# Side-chain changes in a minibinder against a DUF3558 protein

The target is a DUF3558 domain-containing protein from Tessaracoccus antarcticus, and the binder is a 67-residue helical miniprotein.

Target sequence: MLAAFTLASCTMTGNGVLPSPSPPETPISSPVDPPSPSAGEPTDDVFVPEDFDWGEFPPKSFENLKDLADPVFPETVLTYTLESSSPSSSLSIGSYVDPAAVATMQASVYSSPFIYKTIVEGLVGPEYHGRPVCGRPESSPEQVTCVMIGQLGVLSVVTPAPLPIEDVATFTEAIYDLL

Starting binder: SVEKVKRFFEKFKKKSKSKKVKILRRMIQEVEQGGGSFYFEDPDLNEDFSMEEMKELAILMAEDLNQ

The target's site combines a helix carrying Phe114, Ile115, Lys117 and Thr118, strands carrying Leu91 and Tyr110, and loops carrying Phe52 and several serines. The binder's second helix presents Leu24, Arg25, Ile28 and Glu32 to this surface, and its third presents Lys55, Ile59, Ala62 and Asn66.

All structures and outcomes are computed rather than measured by experiment. Each mutant is compared with the parent sequence, meaning the best design so far.

## Leu24Val + Gln29Leu + Glu56Ser

This mutant is a weaker predicted hit than the parent sequence. Val24 still rests against target Thr118, Leu29 only grazes the Ser139 that glutamine packed against, and position 56 stays peripheral. The binder shifts and gains contacts elsewhere, so the decline has no clear structural explanation.

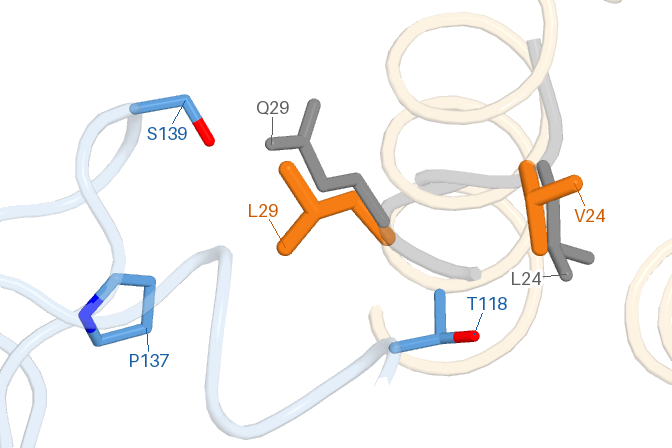
Leu24Val and Gln29Leu near target Thr118 and Ser139, with old side chains gray, new ones orange and target residues blue. The close-ups each come from a single predicted structure, whose polar contacts are dashed; only those that persist from model to model count as bonds in the text.

## Gln29Ser + Asn66Tyr

When these changes are introduced, predicted binding improves, and the mutant becomes the parent sequence. Asn66 touched only target Phe114, whereas Tyr66, in a shifted pose, also reaches Phe52 and Lys117. Ser29 hardly touches target Ser139. A ring settling against an aromatic patch is the likelier cause, although neither change is tested alone.

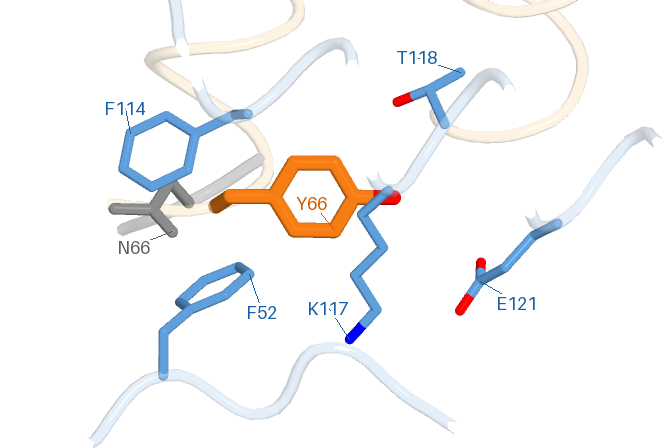
Asn66Tyr near target Phe52, Phe114 and Lys117, with the old binder laid onto the new pose.

## Leu24Ser + Arg25Lys + Glu63Asp

These changes are expected to weaken binding greatly, and no reliable pose emerges. In the parent sequence, Leu24 lies against target Thr118, Arg25 forms a salt bridge with Glu138, and Glu63, on the third helix, hydrogen-bonds to Ser112. Shortening all three side chains may loosen both helices, even with the charges preserved.

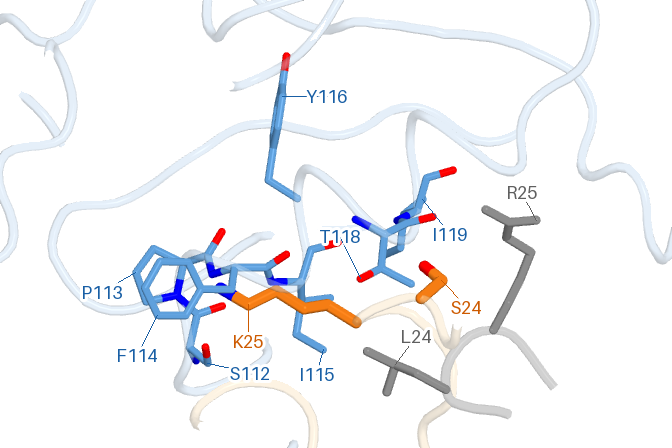
Arg25Lys and Leu24Ser laid onto the parent pose, with target Ile115, Thr118 and Ile119.

## Leu24Ile + Lys55Tyr + Tyr66Leu

With these changes, modelled binding weakens sharply, and the binder cannot be placed with confidence. Lys55 had hydrogen-bonded to target Ser86 and the Leu91 backbone, an arrangement tyrosine is unlikely to reproduce. The ring at 66 also goes and position 24 changes shape, so the blame cannot be assigned.

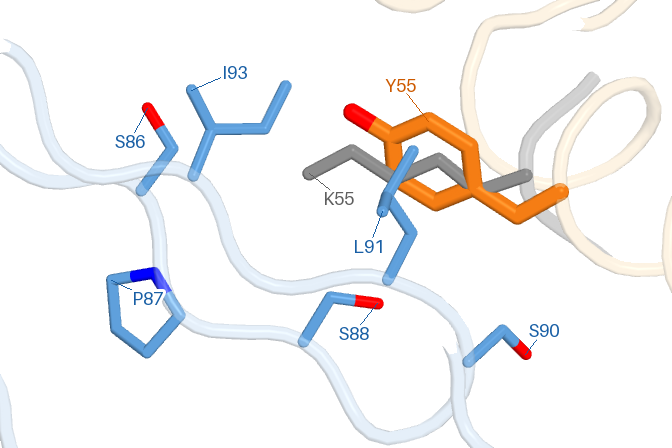
Lys55Tyr near target Ser86, Leu91 and Ile93.

## Val31Thr + Glu56Tyr + Tyr66Asp

Predicted binding suffers badly here, again without a dependable pose. Thr31 adds a hydroxyl where valine met target Leu91, and Asp66 puts a charge where tyrosine met Phe52 and Phe114. Both plausibly mismatch nonpolar surfaces, while the effect of the bulky Tyr56 is unknown.

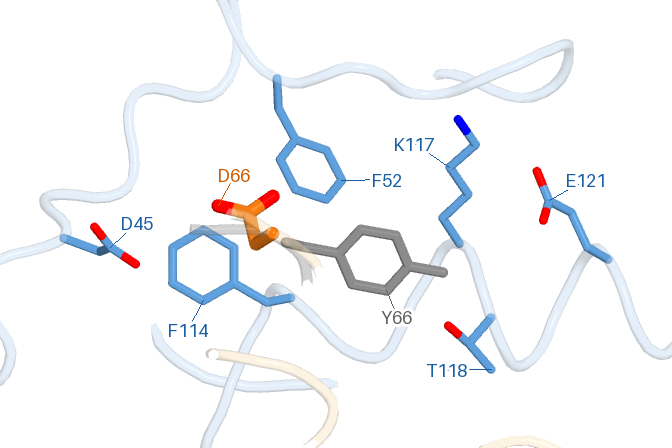
Tyr66Asp near target Phe52, Phe114 and Lys117.

## Glu63Arg + Tyr66His

The binder with this pair is a weaker predicted hit than the parent sequence. His66 keeps tyrosine's packing partners and adds a hydrogen bond to target Thr118. Arg63, however, gives up glutamate's bond to target Ser112 and its packing against Phe114, which may outweigh that gain.

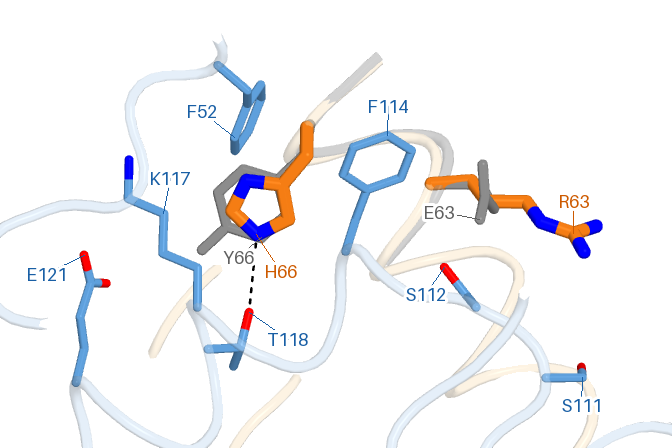
Tyr66His and Glu63Arg near target Phe52, Ser112, Phe114 and Thr118.

## Arg25Glu + Tyr66Phe

When this pair enters the parent sequence, computed binding declines steeply. Glu25 replaces the salt bridge to target Glu138 with two neighbouring negative charges. Phe66 retains both target phenylalanines but loses Lys117. Repulsion probably contributes, though the missing hydroxyl may matter too.

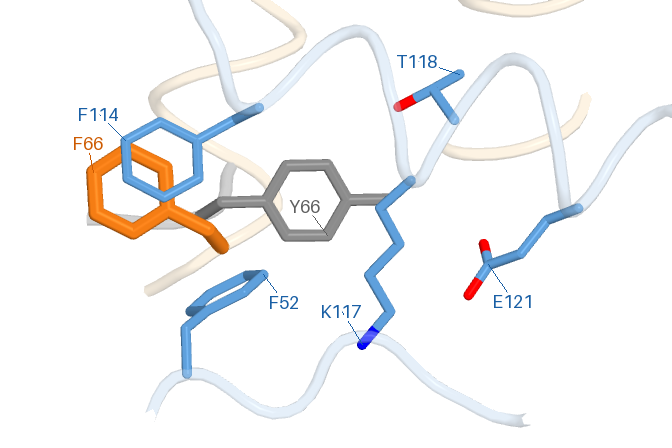
Tyr66Phe near target Phe52, Phe114 and Lys117.

## Leu24Ile + Glu56Met + Glu63Asp

The prediction is that these changes weaken binding. Ile24 still meets target Thr118, and Met56, like glutamate, only brushes Ser90. Asp63 keeps the hydrogen bond to target Ser112 but no longer packs against it or Phe114, suggesting that glutamate's extra methylene is useful.

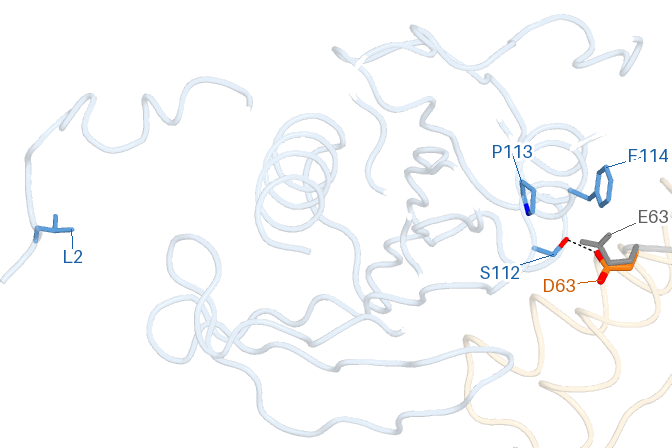
Glu63Asp near target Ser112, Pro113 and Phe114.

## Glu52Ala + Tyr66Thr

With these smaller side chains, predicted binding weakens greatly. Ala52, on the third helix, cannot make glutamate's hydrogen bond to target Ser88, and Thr66 reaches only Phe114. Binder Glu63 and Gln67 also lose their packing against that ring, so the helix appears to loosen at both ends.

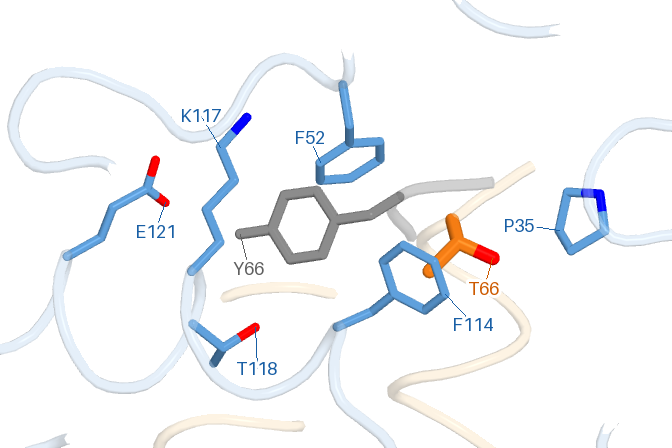
Tyr66Thr near target Phe52, Phe114 and Lys117.

## Leu24Tyr + Glu56Ile + Ile59Leu

Modelled binding suffers with this combination, and the binder adopts a different pose. Tyr24 loses target Thr118, and Leu59 trades isoleucine's contacts with Ser90 and Tyr110 through Ser112 for Ala3 and Ile115. Ile56 now meets target Tyr110 and Ile115, but this new hydrophobic packing apparently fails to compensate.

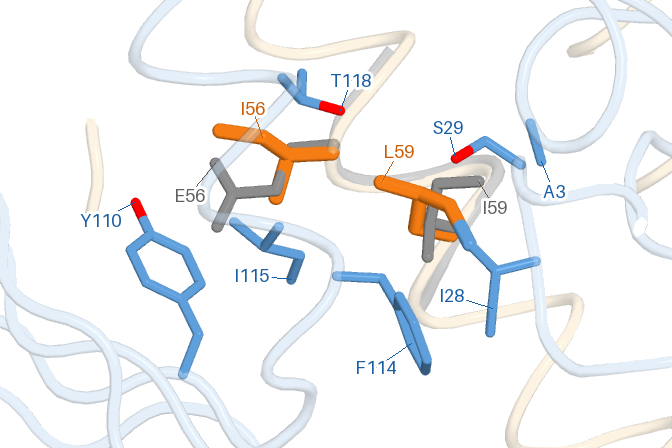
Ile59Leu and Glu56Ile near target Ala3, Tyr110 and Ile115, with the old binder laid onto the new pose.

## Ser29Gly + Tyr66Asn

This mutant is computed to be a weaker hit than the parent sequence. Asn66 touches both target phenylalanines and bonds to the Phe114 backbone, but loses Lys117, while binder Gln67 leaves Phe114. Gly29 surrenders only a marginal contact, although glycine may also destabilize the helix.

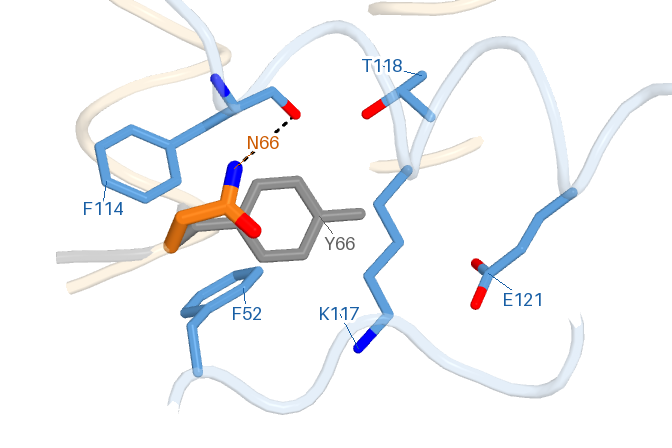
Tyr66Asn near target Phe52, Phe114 and Lys117.

## Arg25Leu + Ala58Ile

When these changes are introduced, predicted binding improves greatly, and both are carried forward. Leu25 gives up the salt bridge to target Glu138 and lies against Thr118 and Gly122. On the third helix, Ala58 scarcely reached target Ile115, whereas Ile58 packs against Tyr110. Binder Ile28 and Val31 lose some contacts. A better nonpolar fit plausibly outweighs the losses, though the two contributions cannot be separated.

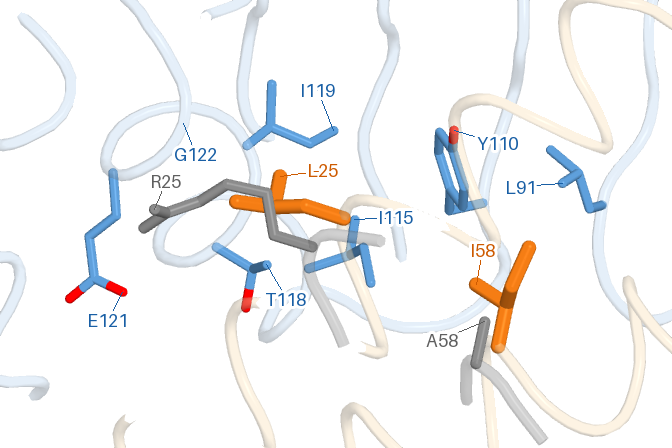
Arg25Leu and Ala58Ile near target Tyr110, Thr118 and Gly122.

## Glu63Gln + Leu65Glu

This pair is expected to weaken binding relative to the new parent sequence. Despite its similar size, Gln63 holds neither target Ser112 nor Phe114, which suggests that the carboxylate matters. Glu65 loses leucine's faint contact with target Thr118 and puts a charge at a previously nonpolar position.

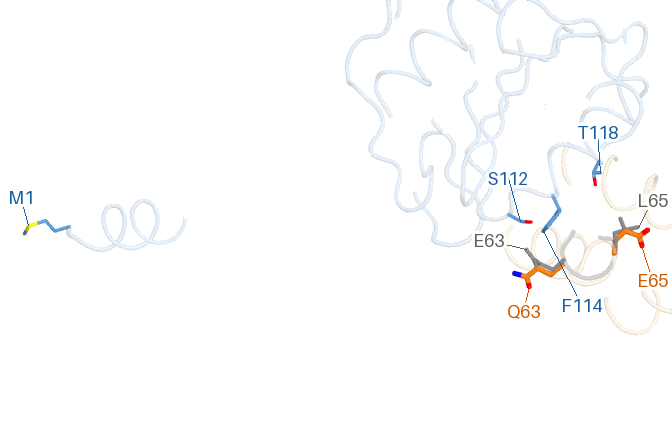
Glu63Gln and Leu65Glu near target Ser112, Phe114 and Thr118.

## Leu24Met + Glu52Val

With these changes, predicted binding holds about steady, and the parent sequence is retained. Met24 keeps target Thr118 but loses Ile115. Glu52 only skims target Ser86 and Ser88 in this parent, which may explain why a valine with no lasting contact is tolerated.

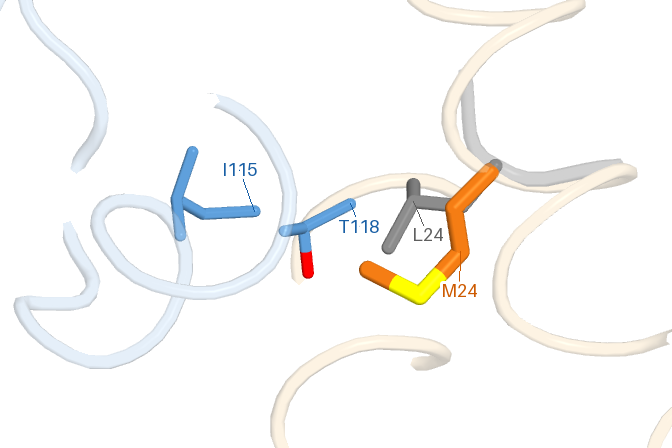
Leu24Met near target Ile115 and Thr118.

## Glu63Tyr + Tyr66Met

Computed binding suffers heavily with this pair. Tyr63 lies against target Ser112 and Phe114 without glutamate's hydrogen bond. Met66 keeps both target phenylalanines but loses Lys117, along with the bonds to Thr118 and Glu121 that Tyr66 makes in this parent. Binder Ile59 also loses packing. Nonpolar contact alone seems insufficient here.

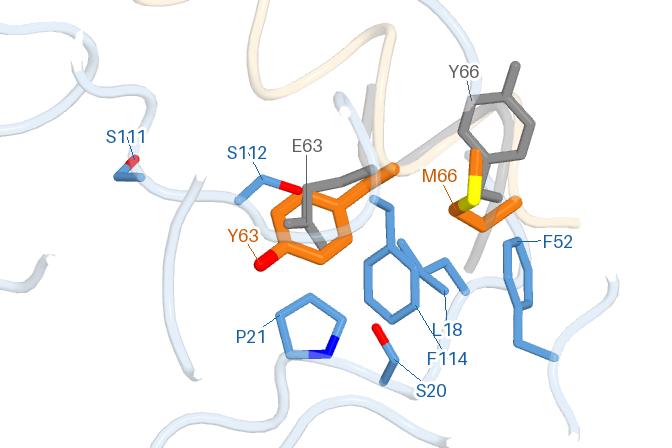
Tyr66Met and Glu63Tyr near target Phe52, Ser112 and Phe114.

## Lys20Gln + Glu30Ser + Glu56Val

The binder with these changes is a stronger predicted hit than the parent sequence and replaces it. Positions 20 and 30, on the second helix, make no stable target contact before or after, and position 56 still only grazes target Ser90. Elsewhere, binder Val31 regains target Leu91 and Glu32 bonds to Tyr110, while Leu24 loses Ile115. The changed residues' own contacts do not explain the gain, which may be indirect.

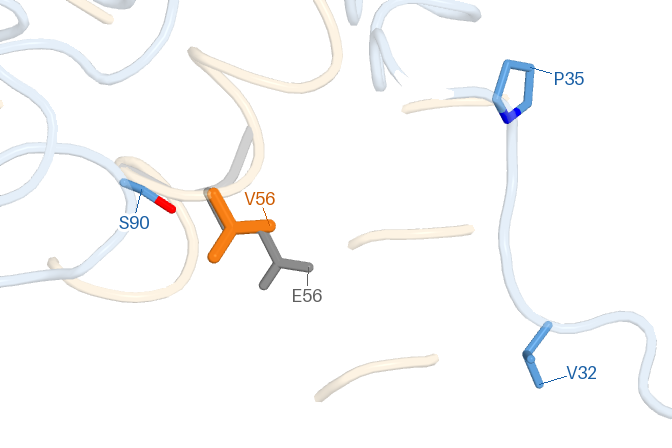
Glu56Val with target Val32, Pro35 and Ser90.

## Lys20Gln + Arg25Leu + Gln29Ser + Glu30Ser + Glu56Val + Ala58Ile + Asn66Tyr

The best design overall carries these seven changes. Its interface is modelled with confidence, and its predicted binding is far better than that of the starting binder.

Final binder: SVEKVKRFFEKFKKKSKSKQVKILLRMISSVEQGGGSFYFEDPDLNEDFSMEEMKVLIILMAEDLYQ

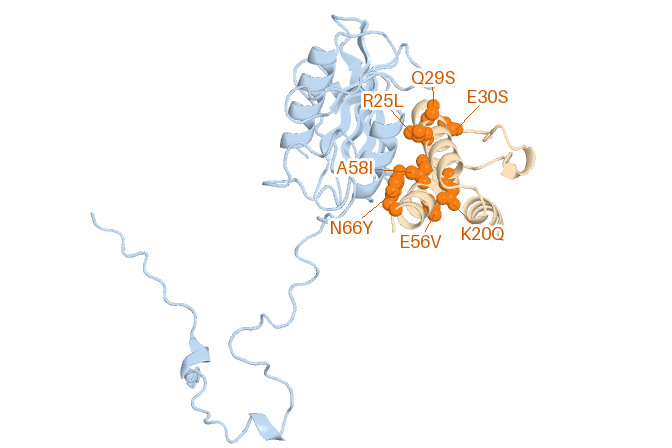
The final complex, with the target pale blue, the binder pale orange and side chains that differ from the start as orange spheres.

The predictions favor a nonpolar binder face, with Leu24, Leu25, Ile28, Ile58, Ile59 and Ala62 covering the target from Tyr110 to Gly122, and Val31 meeting Leu91. Polar binder residues flank it: Lys55 bonds to target Ser86 and the Leu91 backbone, Glu32 to Gln106 and Tyr110, and Glu63 to Ser112. At binder position 66 they favor tyrosine, which both packs against target Phe52, Phe114 and Lys117 and hydrogen-bonds to Thr118.

Because the changes come in groups, individual preferences remain inferences. Within that limit, the predictions argue against replacing Tyr66, Glu63 or Lys55, against a negative charge at binder position 25 beside target Glu138, and against straying from leucine or methionine at binder position 24.